The target was a DoxX family membrane protein from Corynebacterium, or possibly one domain of it. The site was mostly helical and rich in arginine and lysine, with hydrophobic side chains among the charges. The binder was an antibody Fv. Its structures and every change in binding were computational predictions, and none was confirmed by measurement.

Target sequence: MSMQIPESVRLAAVLVPLAGVGALHFPPKTARVVDRLIPEFLPGPKRAWTVGSGVIEVGTAAALLMPRTRSAAATVAAVLLTALWVGNIKMAWDWRGKSPSKRAIAYGRLPLQIPLIAAARSLR

Starting design: VH: EVQLQESGPSLVKPSQTLSLTCSVTGDSIDSDNWSWIRKFPGNKLEYMGYIDFFEYTDYHPSLKSRISITRDTSKNQYYLQLNSVTTEDTATYYCARDELDYWGQGTSVTVSS VL: DIVLTQSPATLSVTPGDSVSLSCRASQSVLGYLHWYQQKSHESPRLLIKYASTLESGIPSRFSGSGSGTDFTLSINSVETEDFGMYFCQQGFDDPWTFGGGTKLEIK

Predicted complex (target, then binder):
């Protein structure tokens, strides 16, 4: 017998962080931090990527609320969460010489993203 | 209300290092991003760089090889260090919250023998 | 680097006149264009953010418009306290840049 996690719980586990991270792309202070995470090899202004990805993330979260689009949105969410996880791995590497509190934040959040990616995949 | 105040020497000799301090009151420096801007004689403004609340920095490309911005959250201060100055670094230096909505009063720095 | 060209370089007016200051970007900055006032021996003061949003505490006679490459700061009925330098600044692409300024002076 498999453990059953309700769809509503899995949905919330993906939707809430995705909407939250997406929303942080727009206030000036947090947008500036997201700009720094945009890979240098990407063409064009970093702010355009920050705003564009924020719109996609919030739009994906909204699409997860609608049963008709939920499966497609869950696929997009899995891709976005995986891309964010790669970015967080880069930040963890950058912070390997920082204070213990900064290292705890950078390292501790890496394993927490695995269940989120799995939840997004389960909603497809 | 957020207030910023620059401090440091007003005269620096060529080839030396310019070191400035920005003291912040009314906000914690670890909750925002903080920048340095300078104004040259002739009213030309240059955004020099910033330190974010994760202590990452980004600098104007022309300054990258000789600029450093750091902070000390226990003193609620952040710092500018500009190495190997020349007379062309003579300017008024401002610290500002990175939204550029709160500025310090500015400190005039002359680079001269 | 995005170059911001301000015109005119100097604008002489009588108090009570209405004026417009221009800022043109060498490439699109979308709406990430901000306006500052700097009086003699003072630090810059933010007037307008994101092309058209009036900063808290700034008189309503100031307004901003434009998007992309062409931006305008308007001052309706200039007051004696408004004389000084005006700068535009783009916050769209690194490095952030400022315009060369427009001096607003009494005729």
């Amino acid at each position: 017998m498999s453990m059953q996690i309700p769809e509503s719980v899995r949905l919330a586990a993906v939707l809430v962080p995705l909407a939250g991270v997406g929303a942080l792309h727009f206030p000036p202070k947090t947008a500036r931090v997201v700009d720094r995470l945009i890979p240098e090899f990407l063409p064009g202004p970093k702010r355009a990527w920050t705003v564009g990805s924020g719109v996609i993330e919030v739009g994906t979260a909204a699409a997860l609320l609608m049963p008709r689009t939920r499966s497609a949105a869950a696929t997009v969410a899995a891709v976005l969460l995986t891309a964010l996880w790669v970015g967080n791995i880069k930040m963890a590497w950058d912070w390997r010489g920082k204070s213990p509190s900064k290292r705890a934040i950078a390292y501790g959040r890496l394993p927490l993203q695995i269940p989120l990616i799995a939840a997004a995949r389960s909603l497809r | 209300e957020v207030q910023l105040q620059e401090s440091g020497p007003s005269l620096v000799k060529p080839s030396q290092t310019l070191s400035l301090t920005c003291s912040v009151t009314g906000d914690s420096i670890d909750s925002d991003n903080w920048s340095w801007i300078r104004k040259f004689p002739g009213n030309k403004l240059e955004y020099m760089g910033y330190i974010d609340f994760f202590e990452y920095t980004d600098y104007h490309p022309s300054l990258k090889s000789r600029i450093s911005i750091t902070r000390d959250t226990s003193k609620n201060q952040y710092y500018l260090q500009l190495n190997s100055v020349t007379t062309e670094d003579t300017a008024t230096y401002y610290c500002a919250r990175d939204e550029l909505d709160y500025w310090g009063q500015g400190t005039s720095v002359t680079v001269s023998s | 680097d995005i170059v911001l060209t301000q015109s005119p370089a100097t604008l002489s007016v009588t108090p009570g006149d209405s004026v417009s200051l221009s800022c043109r970007a060498s490439q699109s900055v979308l709406g990430y264009l901000h306006w500052y006032q700097q009086k003699s021996h003072e630090s810059p003061r933010l007037l307008i953010k994101y092309a058209s949003t009036l900063e808290s505490g700034i008189p309503s006679r100031f307004s901003g418009s434009g998007s992309g490459t062409d931006f305008t700061l308007s001052i309706n009925s200039v007051e004696t306290e408004d004389f000084g330098m005006y700068f535009c600044q783009q916050g769209f692409d690194d490095p952030w840049t400022f315009g060369g300024g427009t001096k607003l002076e009494i005729k």

Binder residues carry the prefix H: for the heavy chain or L: for the light chain, and target residues carry none. Numbering runs sequentially along each chain rather than by an antibody scheme.

At the start, the heavy chain's first complementarity-determining region (CDR-H1) met Lys29, while CDR-H2 reached Val33, Arg36, Met91, Asp94, Trp95 and Lys102. Arg32 lay among residues of both chains, and the light chain also covered Pro28, Pro45, Arg47 and Ala48. Each step mutated the working design, meaning the best so far, and was judged against it.

In step 1, the H:F54L/L:Y32F variant was predicted to be a stronger binder than the starting design. In CDR-H2, H:Phe54 had packed against Val33, Met91 and Trp95, and the smaller leucine kept Val33 and Trp95. In CDR-L1, L:Phe32 retained the tyrosine's contact with Arg47 and added Val51, a nonpolar neighbour that may suit a ring without a hydroxyl. Elsewhere, H:Glu99 settled against Pro28 and H:Asp32 drew back from Lys29. Neither mutation could be credited alone, and both were carried forward.

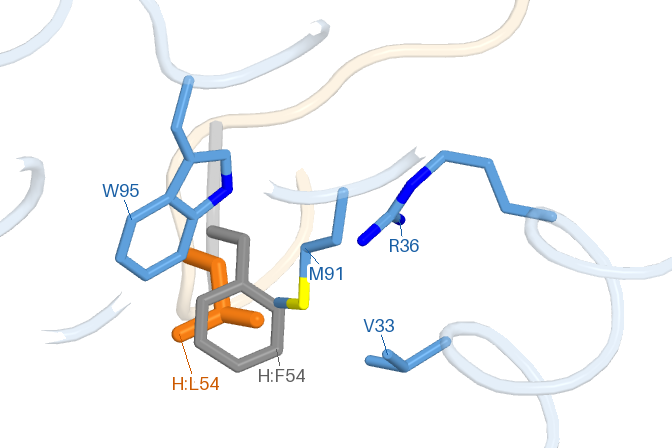
H:F54L with Val33, Arg36, Met91 and Trp95, showing the old side chain in gray, the new one in orange and the target's residues in blue. These views use one predicted model apiece and draw its polar contacts as dashes; the text goes by what most predictions agree on, which may be fewer bonds.

After H:F53N in step 2, the predicted affinity was lower. The CDR-H2 phenylalanine had rested on Lys29 and Val33, whereas asparagine only grazed Val33. The salt bridge from H:Asp52 to Arg36 and the hydrogen bond from H:Tyr56 to Trp95 also went, despite small gains elsewhere. A broad ring probably covers valine and the hydrocarbon stem of lysine better than a short amide can. H:Phe53 stayed.

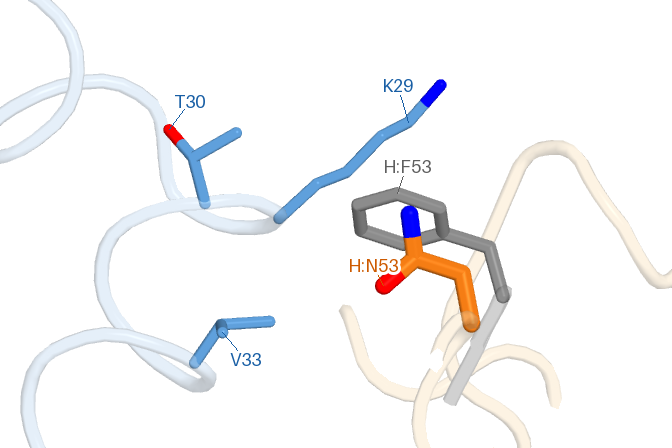
H:F53N with Lys29, Thr30 and Val33.

According to the prediction in step 3, L:F32I/L:D93I bound worse than the working design. L:Ile32 made no lasting contact where the ring had reached Arg47 and Val51, while L:Ile93 in CDR-L3 lay against Pro45 just as aspartate had. Neighbouring L:Phe92 lost Ala48. The missing ring seemed the likelier cause, though the pairing left that unproven, and both mutations were dropped.

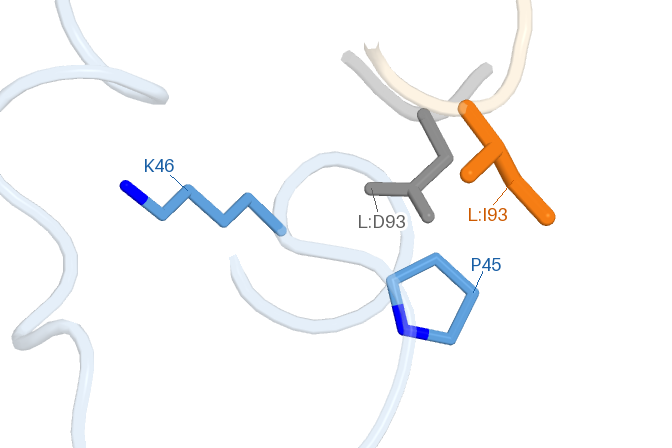
L:D93I with Pro45 and Lys46.

Swapping in H:Y50E/L:D94Y at step 4 left a far weaker binder in the model, and the pair was discarded. H:Tyr50 in CDR-H2 had packed against Arg32, and L:Asp94 in CDR-L3 had formed a salt bridge with it. The variant could not be placed reliably on the target, so its contacts were unknown. Disturbing two partners of the same arginine plausibly cost more than a new glutamate could repay.

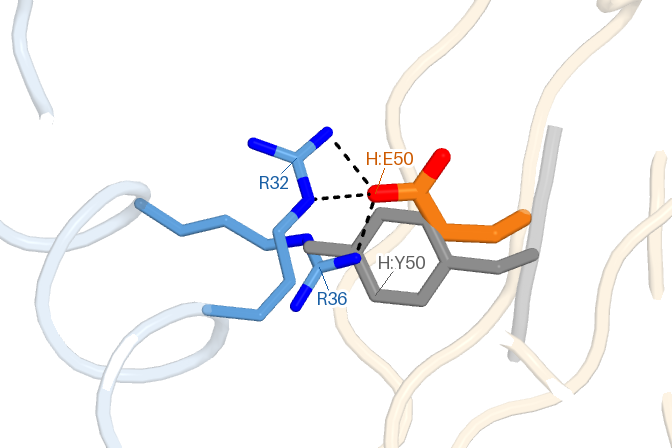
H:Y50E with Arg32 and Arg36.

Step 5 tried L:F32V/L:D94E, and modelled binding dropped. Like isoleucine before it, L:Val32 failed to hold Arg47 or Val51. L:Glu94 preserved the salt bridge to Arg32, but the longer side chain brought its negative charge near Asp35. L:Phe92 also lost Arg47, and H:Tyr56 lost Trp95. Poorer packing, repulsion or both could have been responsible, and neither mutation was kept.

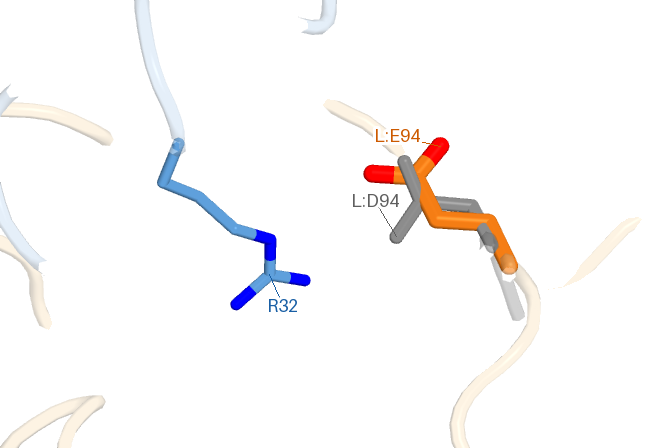
L:D94E with Arg32.

Step 6 introduced H:E55Q/H:D98K, and computed binding deteriorated sharply. H:Glu55 in CDR-H2 had been paired with Lys102, and H:Asp98 in CDR-H3 with Arg32. No trustworthy arrangement of the new complex emerged. Neutralizing one acid and reversing the charge of the other would be expected to suit so basic a surface poorly, although their separate costs were unknown. Both acids remained.

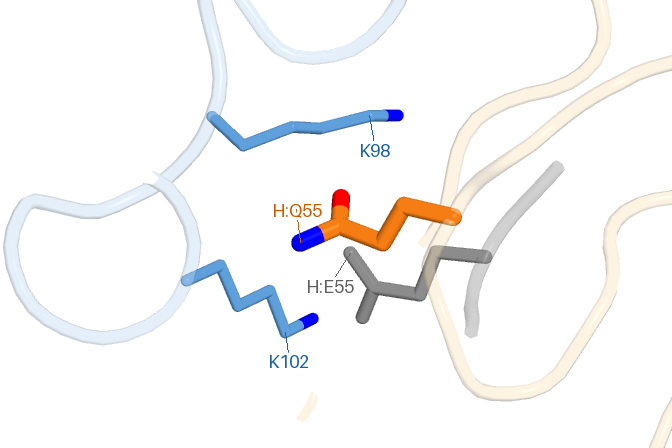
H:E55Q with Lys98 and Lys102.

The H:S31A variant of step 7 was about equal to the working design in predicted binding. This CDR-H1 residue hydrogen-bonded to Lys29 through its backbone, which alanine could do as well as serine. The hydroxyl therefore appeared dispensable, but with nothing gained, serine stayed.

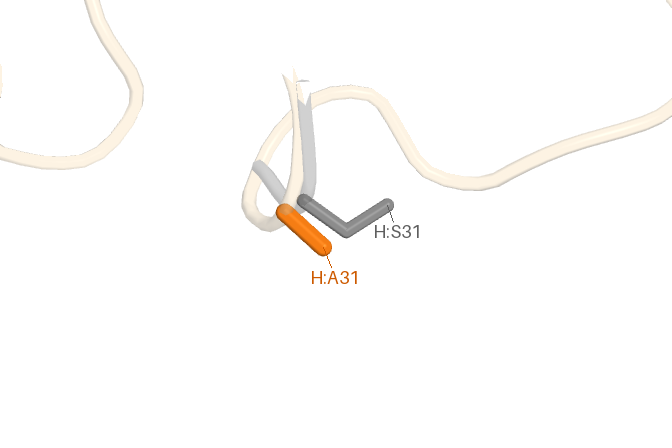
H:S31A, with no target residue close enough to be drawn.

After H:L54Y/L:F32M in step 8, the computed affinity was lower. H:Tyr54 added Met91 to the leucine's contacts with Val33 and Trp95, while H:Tyr56 traded its hydrogen bond to Trp95 for one to Asp94. Flexible L:Met32 reached Arg47 but missed Val51. The pair was set aside. Every replacement of L:Phe32 had now lost Val51, which suggested a role for the ring, though each had come with a second mutation.

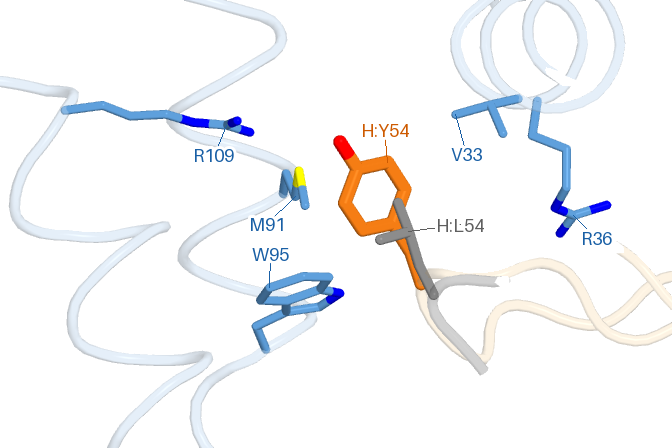
H:L54Y with Val33, Arg36, Met91, Trp95 and Arg109.

In step 9, the model had H:D32N/L:G91S binding better than the working design. Position H:32 in CDR-H1 only brushed Lys29, and L:91 in CDR-L3 only brushed Arg47, both before and after. The contacts thus did not explain the gain. Serine might have steadied a loop that glycine left flexible, but that was conjecture. Both mutations joined the working design.

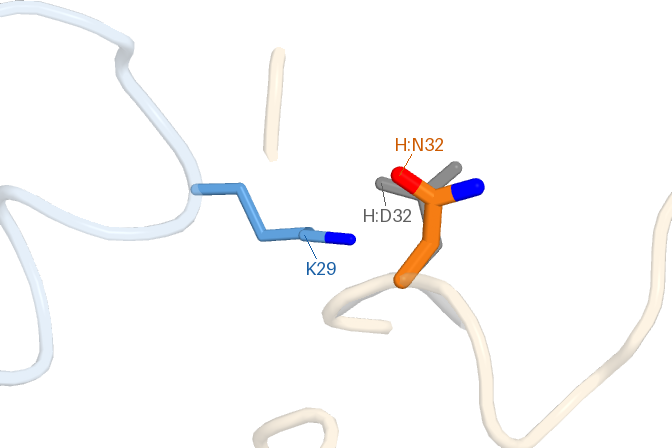
H:D32N with Lys29.

With H:Y50D/H:L54N swapped in at step 10, the design ended up a much weaker predicted binder. H:Asp50 replaced the tyrosine's packing with salt bridges to Arg32 and Arg36, yet Arg32 lost its hydrogen bond to framework residue H:Tyr47 and its salt bridge to H:Asp98. Polar H:Asn54 touched Met91 and Trp95 but gave up Val33. The new charge pairs apparently could not make up for a disrupted arginine pocket and lost hydrophobic cover, and neither mutation was retained.

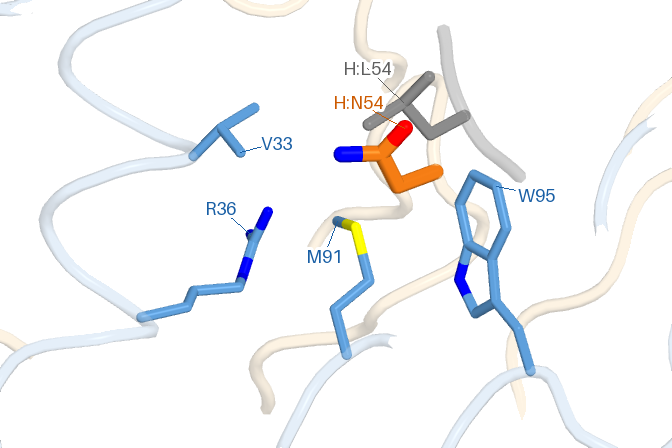
H:L54N with Val33, Arg36, Met91 and Trp95.

Step 11 tried H:Y50I/H:D52E, and binding fell steeply in the model. H:Ile50 still packed on Arg32. In the same loop, H:Glu52 bridged to both Arg32 and Arg36, where aspartate had reached only Arg36, and H:Glu55 gained a bridge to Lys98. These contacts alone did not account for the fall. One possibility was that an aromatic face supports arginine's flat guanidinium group in a way isoleucine, aspartate and glutamate cannot. The pair was dropped.

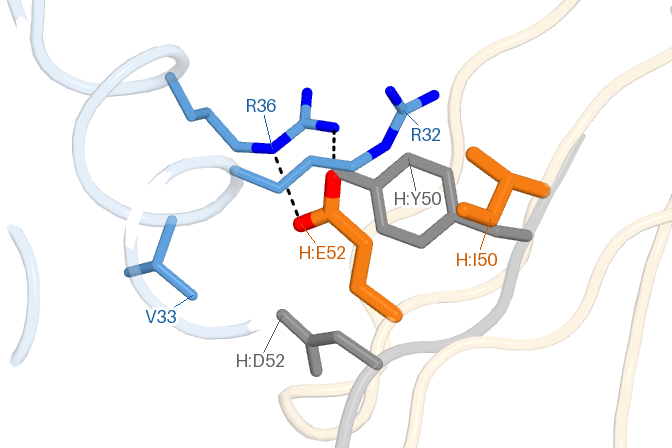
H:Y50I/H:D52E with Arg32, Val33 and Arg36.

Step 12 brought H:N32W/L:W96Y, and predicted binding held roughly steady. H:Trp32 packed against Lys29, which asparagine had hardly reached. In CDR-L3, L:Tyr96 kept the tryptophan's packing on Arg32 and added a hydrogen bond. The backbone of L:Ser91 bonded to Arg47, but L:Asp94 came near the like charge of Asp35. Gains and costs may have cancelled, and the working design stood.

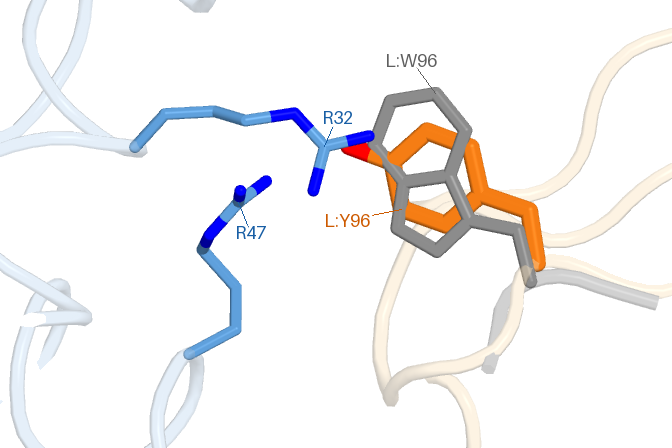
L:W96Y with Arg32 and Arg47.

In step 13, the H:I29V variant was essentially no different from the working design in computed binding. Neither residue at this CDR-H1 position made sustained contact with the target, so trimming one carbon presumably mattered little. Isoleucine was retained.

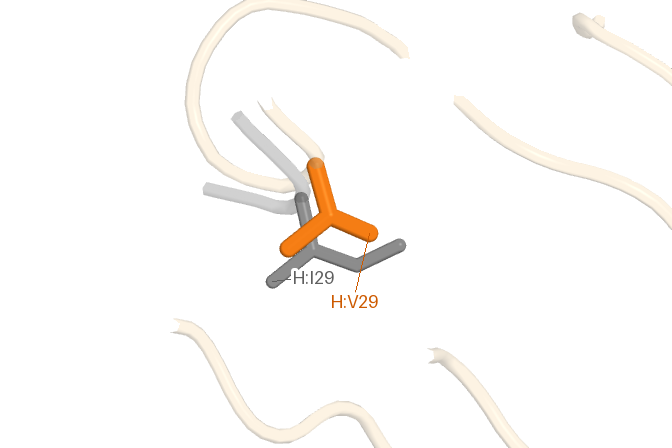
H:I29V, with no target residue near enough to be shown.

After H:D52L in step 14, the predicted affinity was higher, and the mutation was adopted. Leucine gave up the aspartate's salt bridge to Arg36 and instead packed against Arg32, Val33 and Arg36. Nearby, H:Tyr56 gained Leu37, and the backbone of H:Thr57 hydrogen-bonded to Arg36. Arginine has a long nonpolar stem, and two such stems beside a valine probably made a better home for leucine than for an acid that must shed its water. That reading also fitted the poor showing of the variant carrying H:Glu52.

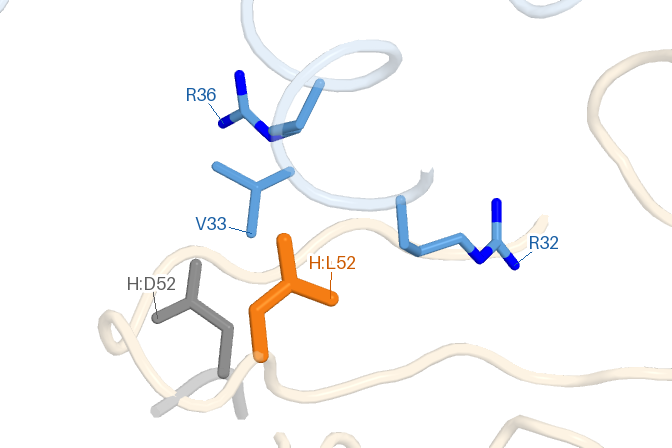
H:D52L with Arg32, Val33 and Arg36.

The best design overall combined H:D32N/H:D52L/H:F54L with L:Y32F/L:G91S. It was predicted to bind far better than the start, with a confidently modelled interface.

Final design: VH: EVQLQESGPSLVKPSQTLSLTCSVTGDSIDSNNWSWIRKFPGNKLEYMGYILFLEYTDYHPSLKSRISITRDTSKNQYYLQLNSVTTEDTATYYCARDELDYWGQGTSVTVSS VL: DIVLTQSPATLSVTPGDSVSLSCRASQSVLGFLHWYQQKSHESPRLLIKYASTLESGIPSRFSGSGSGTDFTLSINSVETEDFGMYFCQQSFDDPWTFGGGTKLEIK

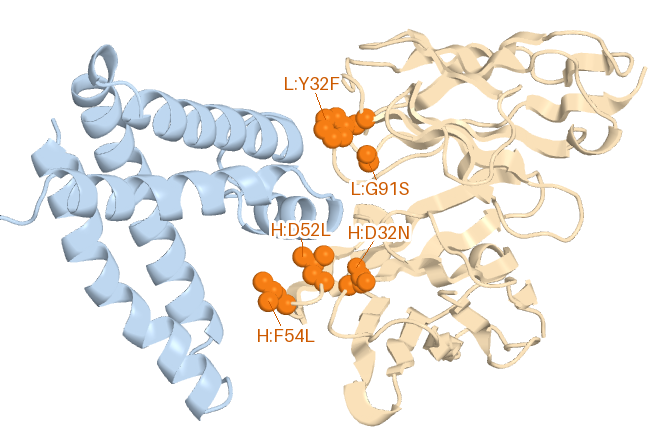
The whole final complex, with the target in pale blue, the binder in pale orange and the side chains that differ from the start as orange spheres.

For this target, the predictions favored a mixed pocket around Arg32, with aromatic packing from H:Tyr50 and L:Trp96, a hydrogen bond from H:Tyr47, and salt bridges from H:Asp98 and L:Asp94. Around Val33 they favored the nonpolar H:Leu52, H:Phe53 and H:Leu54. H:Tyr56 covered Arg36 and Leu37 and bonded to Asp94, while H:Glu55 supplied an acid for a lysine, Lys98 in the final model. On the light chain, the preferred design had rings at L:32, over Arg47 and Val51, and at L:92, over Pro45, Arg47 and Ala48.

The predictions argued against replacing H:Tyr50 or L:Phe32 with non-aromatic residues, putting asparagine on the Val33 patch, or removing the acids at H:55, H:98 and L:94, although most of that evidence came from paired mutations. Extra salt bridges did not by themselves improve predicted binding. Basic as the site was, the models favored keeping a few well-placed acids and covering the stems of its charged residues with hydrophobic side chains.